# Editing a minibinder against a Zn-ribbon OB-fold protein

Our target was a Zn-ribbon domain-containing OB-fold protein from Actinomycetes, possibly just one domain of it.

Target sequence: MDPSPFSGGTMDLRDVPAPDLDDPLFQGYWAGTAKGKLILPRCSGCERMNWPPRAMCPHCRSLKFEWEEHRPSGTLFSWTVVGRATAPGYREVPYTVGIIALDDAPVRLMGTVVGVEPDDIAMDMPLSARFTKAGSSLEFTVVQWGPALSRPVSSI

Starting binder: MPFNLSNLSQEEWDALEEDFEEKLEKFARRHGGRMSDEDLEEFAKEVLKEVFGDSEEVEEMSEDEYISFFEMMALLMIIGMR

Modelled complex:
Amino acid sequence: MDPSPFSGGTMDLRDVPAPDLDDPLFQGYWAGTAKGKLILPRCSGCERMNWPPRAMCPHCRSLKFEWEEHRPSGTLFSWTVVGRATAPGYREVPYTVGIIALDDAPVRLMGTVVGVEPDDIAMDMPLSARFTKAGSSLEFTVVQWGPALSRPVSSI
Amino acid sequence: MPFNLSNLSQEEWDALEEDFEEKLEKFARRHGGRMSDEDLEEFAKEVLKEVFGDSEEVEEMSEDEYISFFEMMALLMIIGMR
């Protein structure tokens, strides 16, 4: 059984290559993650959420989008446990890639799943976003998804 | 030659990315949510065939190459690495 990277911590993401943080299609998103917020584009023409960001809305062809904050919570729609170190910067295997359905918008995001053993991962499990520093020469903040950090004592 | 990811045109990249998450979620639901290596290979074949057809280059890819394609696409969606 491969060691789990999910035991209580985050992966070391310093070798992950930085995206183009000045890309205007993604600028609101990366500005959001740097502040610990999930900020996603909504079409101003038809009000549909668009993910990934696009220059033109595929539904109404508007070129105008508004960046809006969303709760950083969702449920796990699908996942795969990656056992190979083929991706740049993701050298610690195994790791989990998931699709997360947001709770407050009809948007699904891909991200890594952390803080849960692979055998405990289940469809529809509740997850919250974690904002993790990545990169080295160009630092950025990546979203990872994991179980909500529990409070030590729950009276109810 | 369309298979060589380092030589793809912007239009070919756009086609691969089009609805990638939607395609993956539909595929994953057919397979119960968790995807095996064989599921990833099958999914990658569907995506590549949709964009490049039944090209000999795609048909000759190994299991590892299909899985590497999936991992690269997932990273593109997660961190916008293009």
């Amino acid at each position: 059984m491969d060691p789990s990277p999910f035991s209580g911590g985050t992966m070391d993401l310093r070798d992950v290559p930085a995206p183009d943080l000045d890309d205007p299609l993604f600028q609101g998103y990366w500005a959001g993650t740097a502040k610990g917020k999930l900020i996603l584009p909504r079409c101003s023409g038809c009000e549909r959420m668009n993910w990934p960001p696009r220059a033109m809305c595929p539904h109404c062809r508007s070129l105008k989008f508004e960046w809006e904050e969303h709760r950083p919570s969702g449920t796990l729609f699908s996942w795969t446990v990656v056992g190979r170190a083929t991706a740049p910067g993701y050298r610690e295997v195994p790791y989990t890639v998931g699709i997360i359905a947001l709770d407050d918008a009809p948007v699904r995001l891909m991200g890594t799943v952390v803080g849960v053993e692979p055998d405990d991962i289940a469809m529809d499990m509740p997850l919250s976003a974690r904002f993790t520093k990545a990169g080295s020469s160009l630092e950025f903040t990546v979203v990872q998804w994991g179980p909500a950090l529990s409070r030590p004592v729950s009276s109810i | 030659m369309p298979f060589n990811l380092s030589n793809l045109s912007q239009e070919e990249w756009d086609a691969l990315e089009e609805d990638f998450e939607e395609k993956l979620e539909k595929f994953a639901r057919r397979h119960g949510g968790r995807m095996s290596d064989e599921d990833l290979e099958e999914f990658a074949k569907e995506v590549l065939k949709e964009v490049f057809g039944d090209s000999e280059e795609v048909e000759e890819m190994s299991e590892d190459e299909y899985i590497s394609f999936f991992e690269m696409m997932a990273l593109l969606m997660i961190i916008g690495m293009r």

Every structure and binding change you will meet here was computed, not measured.

## 1. Binder residues Glu21 and Asp39

We began with phenylalanine in place of Glu21, which lay in helix 1 against the target's Met110, and glutamate in place of Asp39, a helix 2 residue with no steady target contact. This mutant was predicted to bind about as well as the starting design, which remained the running best.

The new ring reached the target's Pro52, while binder Glu39 stayed out of contact. Elsewhere, gains such as binder Leu75 meeting target Tyr95 may have offset losses such as binder Glu25's salt bridge to target Arg108.

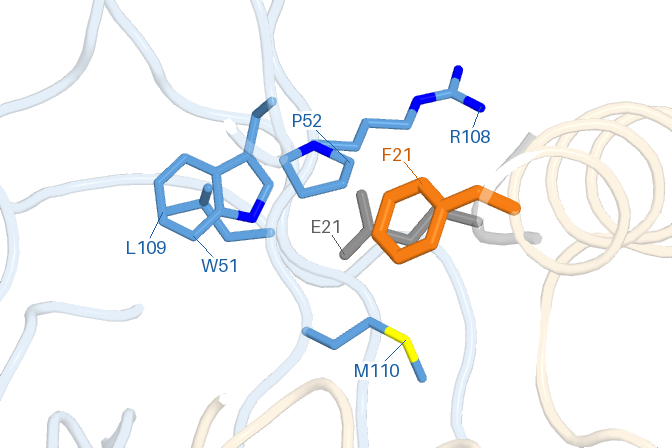
Phenylalanine in place of Glu21 near target Trp51, Pro52 and Met110, with the old side chain gray, the new one orange and target residues blue. Dashes in these pictures mark polar contacts in a single prediction; some don't hold up in repeat predictions, and the text doesn't count them.

## 2. Binder residue Arg34

Next came valine in place of Arg34, a loop residue resting on the target's Trp79. Against the running best, computed binding was worse.

The mutant could not be placed confidently on the target. Arginine's long side chain can lie along an aromatic ring, and short, branched valine may have lacked the reach.

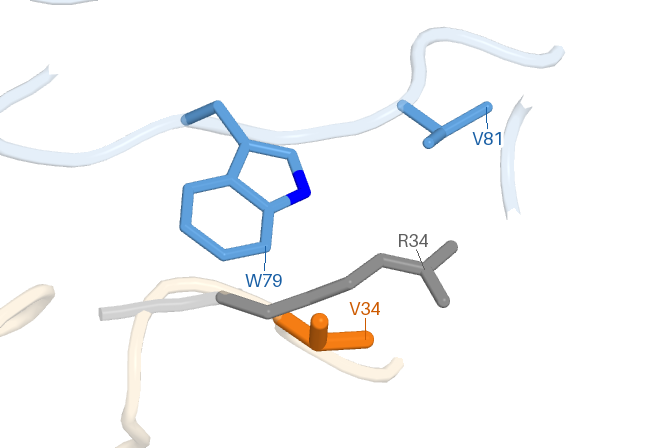
Valine in place of Arg34, with target Trp79 and Val81.

## 3. Binder residue Ile78

This mutant had glycine in place of Ile78, which sat in helix 4 against the target's Val97, Met110 and Gly111. Introducing it decreased the predicted affinity.

No reliable pose emerged. Glycine presumably left a hydrophobic patch uncovered, and it also tends to loosen helices.

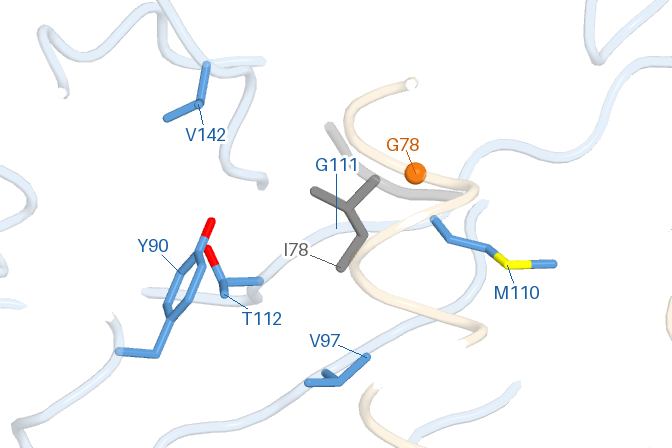
Glycine in place of Ile78, with target residues including Val97, Met110 and Gly111.

## 4. Binder residues Gly33, Asp64 and Glu71

Here we had isoleucine in place of Gly33, glutamine in place of Asp64 and serine in place of Glu71. The loop glycine had made a backbone hydrogen bond with the target's Trp79. In helix 4, the aspartate had formed a salt bridge with target Arg84, and the glutamate had touched target Val82 and hydrogen-bonded to Thr86. With all three introduced, the predicted verdict for binding was impairment.

The pose was uncertain. Stiffening the loop or removing the acids could each have hurt, and we cannot separate them.

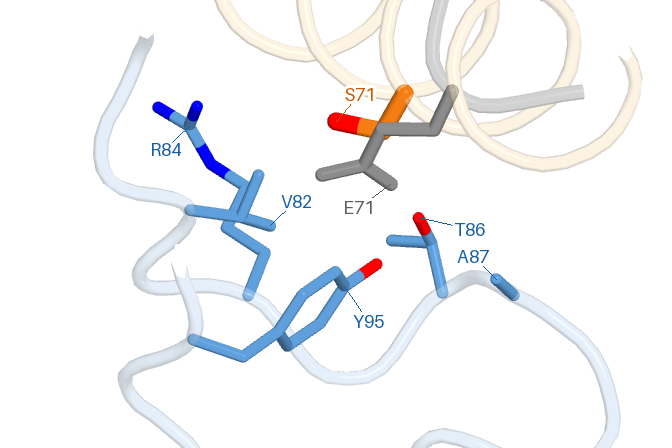
Serine in place of Glu71, laid onto the earlier design's pose, with target Val82, Arg84 and Thr86.

## 5. Binder residue Phe20

Then came glycine in place of Phe20, a helix 1 residue leaning on the target's Met110. This variant probably bound worse, going by the prediction.

Its position on the target was unresolved. Losing the ring likely removed a favorable aromatic contact with methionine, and perhaps some support for the binder's fold.

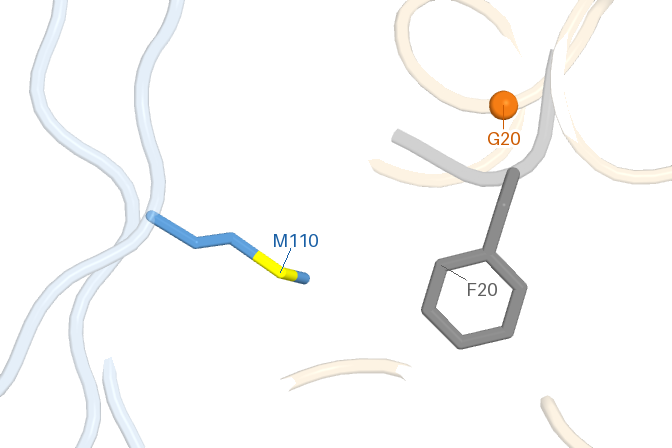
Glycine in place of Phe20, with target Met110.

## 6. Binder residues Gly33, Arg34 and Leu75

This mutant carried serine in place of Gly33, tryptophan in place of Arg34 and glutamate in place of Leu75. Both original loop residues had contacted the target's Trp79, and the helix 4 leucine had touched target Ala87 and Tyr90. As for binding, the prediction was a looser hold than the running best's.

Again there was no trustworthy pose. A charge against a largely nonpolar surface could be costly, but so could the altered loop.

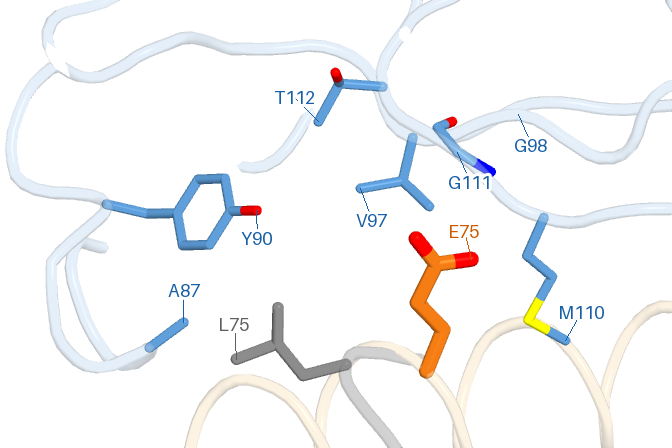
Glutamate in place of Leu75, with target residues including Ala87 and Tyr90.

## 7. Binder residue His31

Now consider asparagine in place of His31, a loop residue without steady target contact. Set beside the running best, this mutant was computed to bind better, and it took over that role.

The asparagine made no steady contact either. Binder Leu24 gained the target's Phe77, while binder Glu25 and Phe70 lost packing against target Arg108 and Thr80, respectively. These shifts do not explain the gain, though asparagine often suits turns.

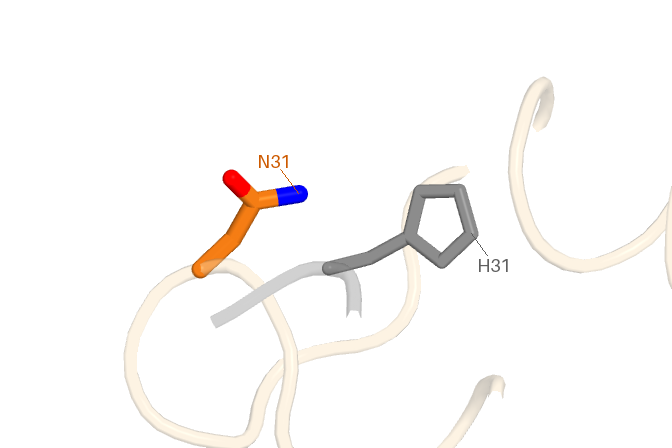
Asparagine in place of His31, with the old binder laid onto the new pose and no target residue close enough to draw.

## 8. Binder residue Arg34

We returned to the loop with leucine in place of Arg34, which now touched both Trp79 and Val81 of the target. Introducing this edit lowered the modelled affinity.

Leucine kept target Trp79 but lost Val81, although binder Met77 picked up target Met110. Together with the valine and tryptophan mutants, this suggested that a long, flexible side chain mattered more here than hydrophobicity.

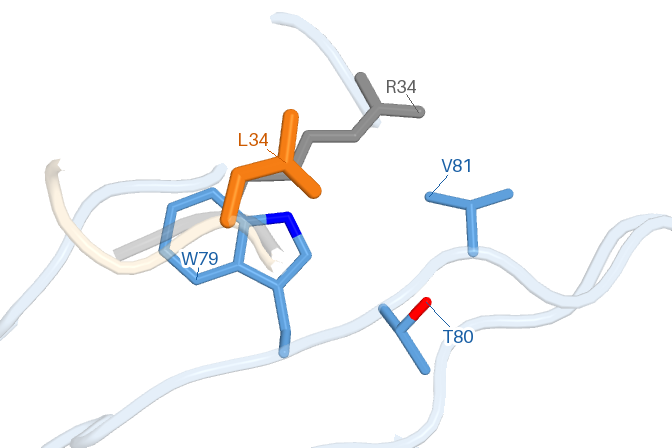
Leucine in place of Arg34, with target Trp79, Thr80 and Val81.

## 9. Binder residue Arg29

Next was glutamine in place of Arg29, in helix 1. The arginine had packed against the target's Phe77 and Met123, hydrogen-bonded to the Phe77 backbone and formed a salt bridge with Asp124. With glutamine introduced, the computed verdict was impaired binding.

The shorter, neutral side chain held none of those contacts steadily. A new salt bridge from binder Asp14 to target Arg54 apparently could not compensate.

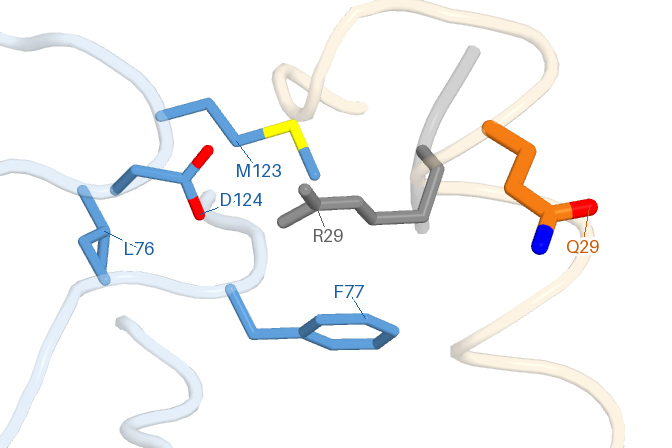
Glutamine in place of Arg29, with target Phe77, Met123 and Asp124.

## 10. Binder residues Gly32, Asp64 and Ile67

This mutant combined serine in place of Gly32, threonine in place of Asp64 and methionine in place of Ile67. The loop glycine had grazed the target's Trp79 and Met123. Both helix 4 residues had engaged target Arg84, the aspartate by a salt bridge and the isoleucine by packing. The variant was expected to bind far worse.

No dependable pose was found. A constrained loop and a lost charge pair were both plausible causes.

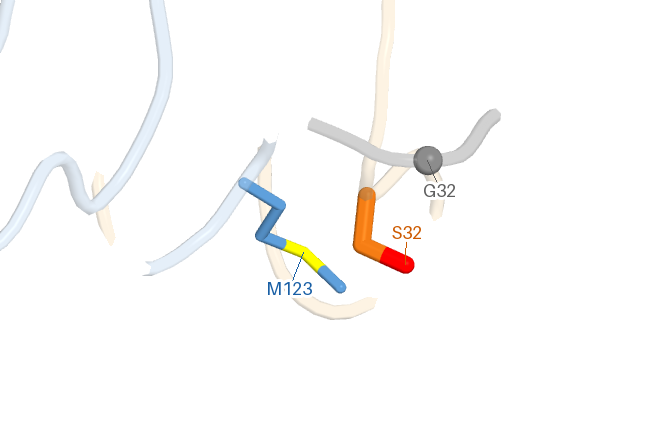
Serine in place of Gly32, laid onto the earlier design's pose, with target Met123.

## 11. Binder residue Leu24

Then we had phenylalanine in place of Leu24, which lay in helix 1 against the target's Phe77 and Ile99. Regarding this edit, the binder was predicted to hold the target more loosely.

The ring kept target Ile99 but lost Phe77, and binder Ala74 came away from target Met110. In these surroundings, the larger side chain seemingly found no snug fit.

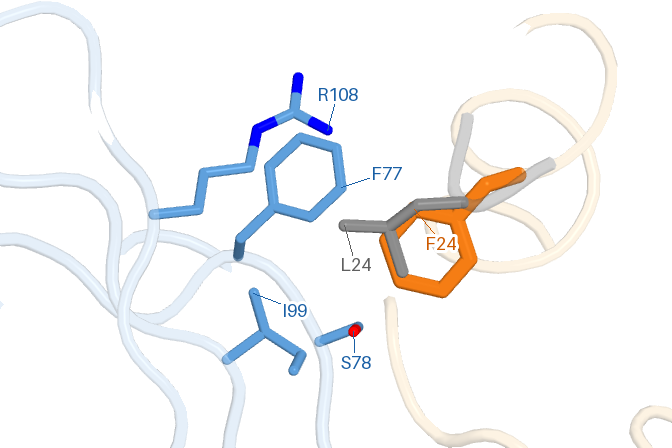
Phenylalanine in place of Leu24, with target Phe77, Ser78, Ile99 and Arg108.

## 12. Binder residues Glu17, Ala28 and Leu40

Here came leucine in place of Glu17, threonine in place of Ala28 and threonine in place of Leu40. In helix 1, the glutamate had brushed the target's Pro52 and the alanine had rested on its Phe77. The helix 2 leucine had touched target Thr80. Compared with the running best, modelled binding was worse.

All three new residues only skimmed the target. Binder Leu24 also lost target Phe77, though binder Phe70 regained target Thr80. Looser packing may explain the result, with no single edit to blame.

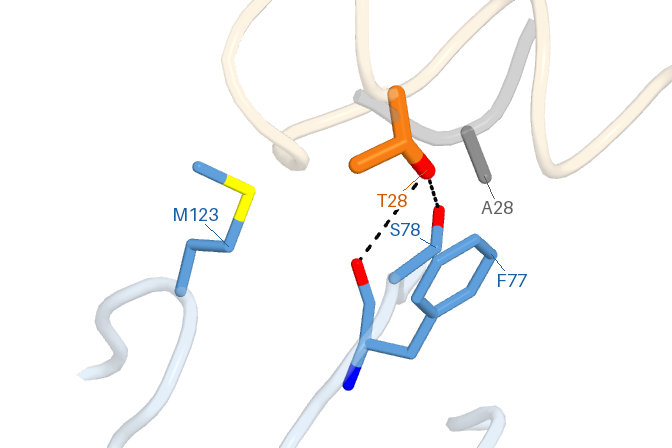
Threonine in place of Ala28, with target Phe77, Ser78 and Met123.

## 13. Binder residues Ala28, Ile78 and Ile79

This mutant had glycine in place of Ala28, methionine in place of Ile78 and asparagine in place of Ile79. The alanine had touched the target's Phe77, the helix 4 isoleucine its Met110 and Gly111, and the following loop isoleucine its Val16 and Pro17. Introducing these edits increased the predicted affinity, and all three entered the running best.

Binder Met78 kept the old partners and added target Tyr90, Val97 and Thr112. Binder Asn79 hydrogen-bonded to that tyrosine, while binder Gly28 merely grazed target Phe77 and Ser78. Flexible methionine plausibly filled the patch better, but the credit belonged to the set.

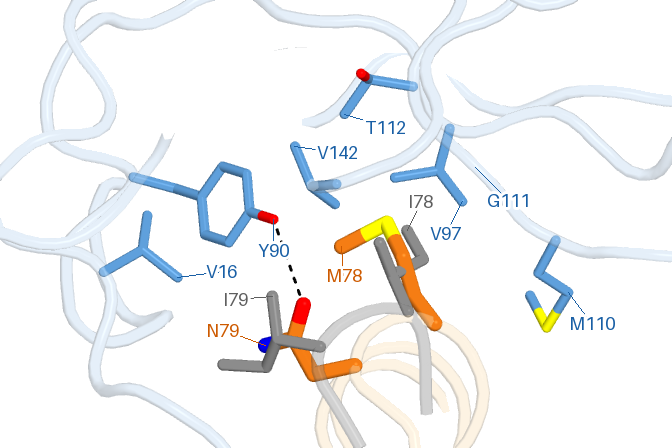
Methionine in place of Ile78 and asparagine in place of Ile79, with target residues including Tyr90, Val97 and Met110.

## 14. Binder residue Gly32

Next came proline in place of Gly32, the loop residue lightly touching the target's Trp79 and Met123. With proline introduced, the predicted verdict was severe impairment.

The mutant could not be positioned reliably. Glycine can take backbone angles that proline cannot and other residues rarely do. This edit and the earlier serine mutant both fit a turn needing that freedom.

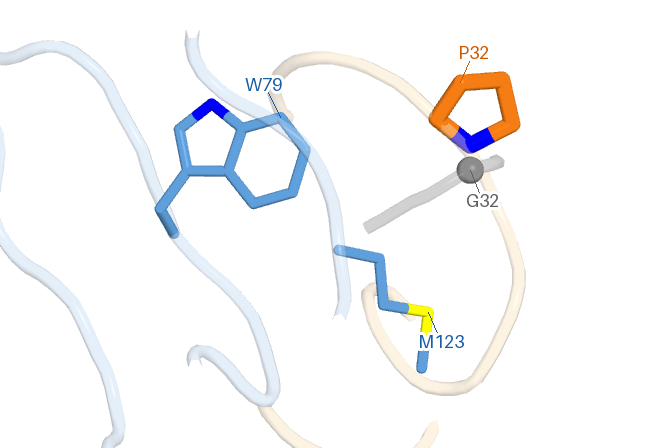
Proline in place of Gly32, with target Trp79 and Met123.

## 15. Binder residue Arg29

We then had histidine in place of Arg29, the helix 1 partner of the target's Phe77, Met123 and Asp124. This variant was predicted to bind worse.

Histidine preserved the packing and the backbone hydrogen bond, but not the salt bridge to target Asp124. Distant contacts shifted too, including the loss of binder Asn79's bond to target Tyr90. Still, glutamine and histidine both lost that salt bridge, suggesting that the charge mattered.

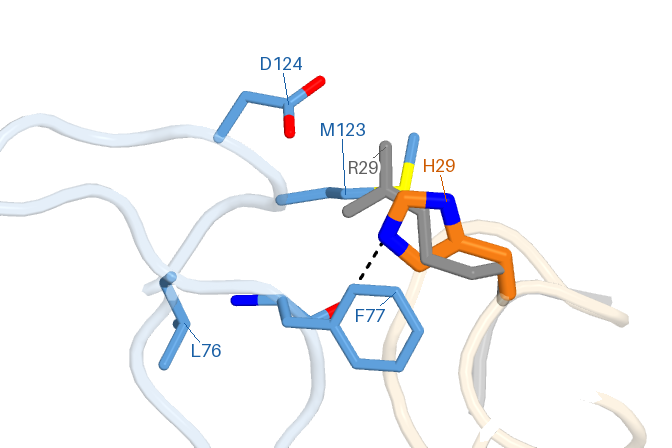
Histidine in place of Arg29, with target Phe77, Met123 and Asp124.

## 16. Binder residue Gly28

Now take glutamate in place of Gly28, where helix 1 just brushed the target's Phe77 and Ser78. As for this edit, the prediction was much looser binding.

No convincing pose remained. Alanine and glycine had been accommodated, whereas the threonine mutant had also lost ground, so there was probably little room here for bulk or charge.

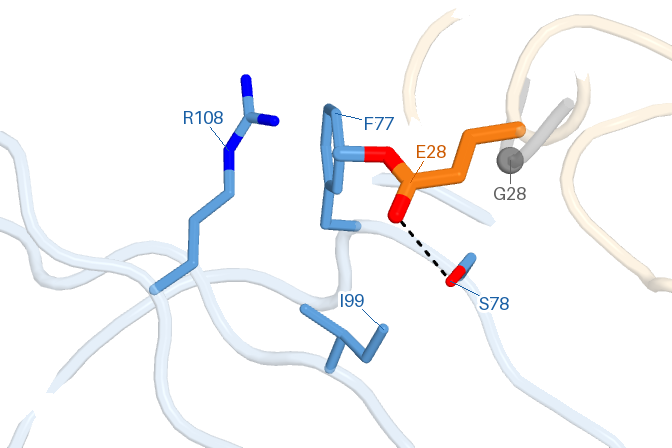
Glutamate in place of Gly28, with target Phe77, Ser78, Ile99 and Arg108.

## 17. Binder residues Leu24 and Gly80

This mutant paired phenylalanine in place of Leu24 with proline in place of Gly80. The helix 1 leucine had touched the target's Ile99, and the glycine, in the terminal loop, had grazed its Phe26. Against the running best, computed binding was better, and both edits were carried forward.

Binder Phe24 now spread across target Ser78, Trp79, Thr80, Val97, Ile99 and Met110. Binder Pro80 nestled among target Phe26, Tyr29, Trp30 and Trp51, with a backbone hydrogen bond to Trp30. Proline stacks well against aromatic rings, so it may have driven the gain. Alternatively, the intervening edits, perhaps binder Gly28, may have made room for the phenylalanine that had fared poorly before.

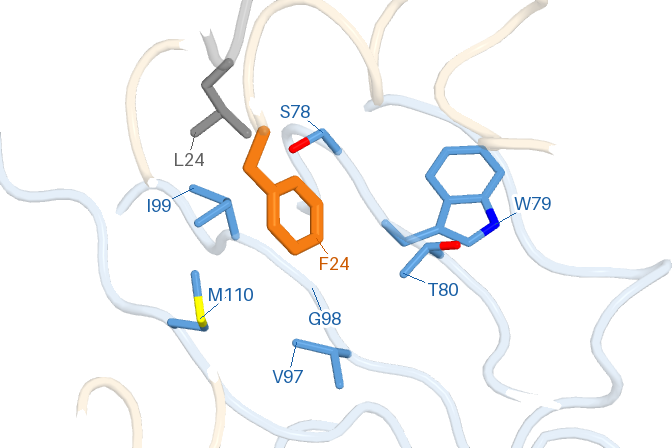
Phenylalanine in place of Leu24, with the old binder laid onto the new pose and target residues including Trp79, Val97, Ile99 and Met110.

## 18. Binder residue Leu75

Then came methionine in place of Leu75, in helix 4 against the target's Pro17 and Tyr90. Introducing it raised the predicted affinity, making this mutant the running best.

The partners were unchanged, so the contacts alone do not explain the gain. An unbranched, nonpolar side chain may simply have settled more comfortably against the two rings.

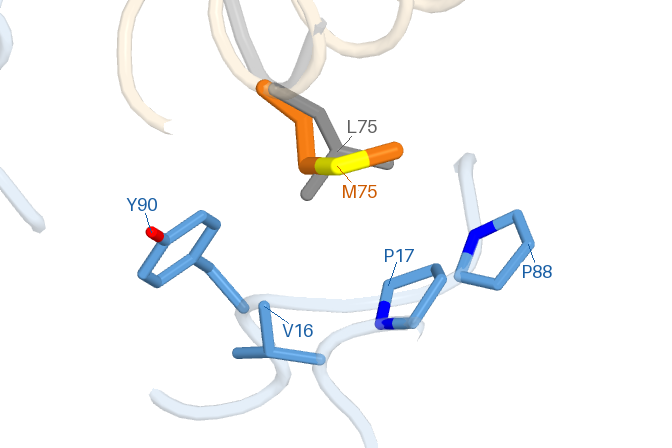
Methionine in place of Leu75, with target Val16, Pro17, Pro88 and Tyr90.

## 19. Binder residues Glu18 and Leu40

Here we had aspartate in place of Glu18, in helix 1, and methionine in place of Leu40, in helix 2. Neither original residue steadily touched the target at this stage. With both introduced, the modelled verdict was impairment.

Binder Asp18 formed a salt bridge with target Arg54, and binder Met40 brushed target Val82. However, binder Gly33 switched its backbone bond from target Trp79 to Val81, and binder Arg34 lost both. That slip may have outweighed the new contacts, which also included some with target Arg84.

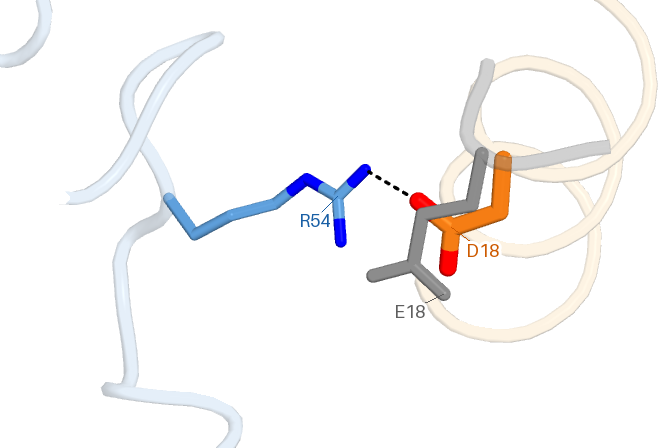
Aspartate in place of Glu18, with target Arg54.

## What this target wants

The overall best was mutant 18, predicted to bind far better than the start, with a confidently modelled interface. It carried Phe24, Gly28, Asn31, Met75, Met78, Asn79 and Pro80.

Final binder: MPFNLSNLSQEEWDALEEDFEEKFEKFGRRNGGRMSDEDLEEFAKEVLKEVFGDSEEVEEMSEDEYISFFEMMAMLMMNPMR

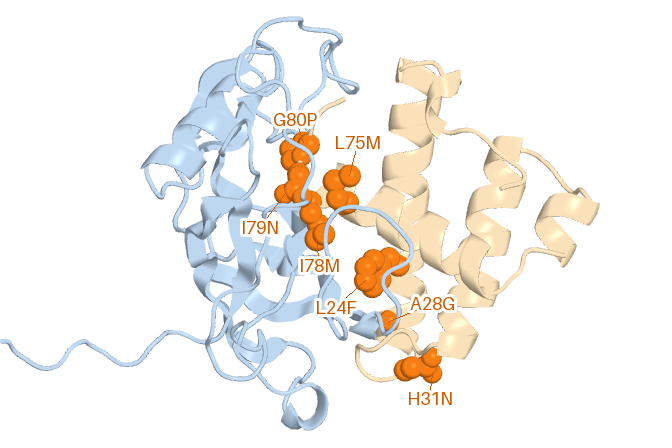
The final complex, with the target pale blue, the binder pale orange and side chains that differ from the start as orange spheres.

The predictions favored generous nonpolar cover of the target's strands around Val97, Ile99 and Met110, supplied by binder Phe20, Phe24 and Met78, although Phe24 appeared in an improved design only alongside other edits. They favored methionine at binder position 75, against target Pro17 and Tyr90. The favored combinations also placed binder Asn79 within hydrogen-bonding reach of that tyrosine, and binder Pro80 in the aromatic cluster around target Trp30.

Along the target's Phe77 to Val81 stretch, the predictions favored a tiny residue at binder position 28, asparagine at 31, glycines at 32 and 33, and arginine at 34, with the loop's backbone bonded to target Trp79. They also favored arginine at binder position 29, facing target Asp124. The best design kept acidic residues opposite target Arg54, Arg84 and Arg108, though none was tested alone.

What the predictions advised against was stripping the large hydrophobic side chains to glycine, crowding binder position 28, stiffening the glycine turn or replacing either of those two binder arginines. Nor did they reward a new salt bridge when established contacts slipped away with it.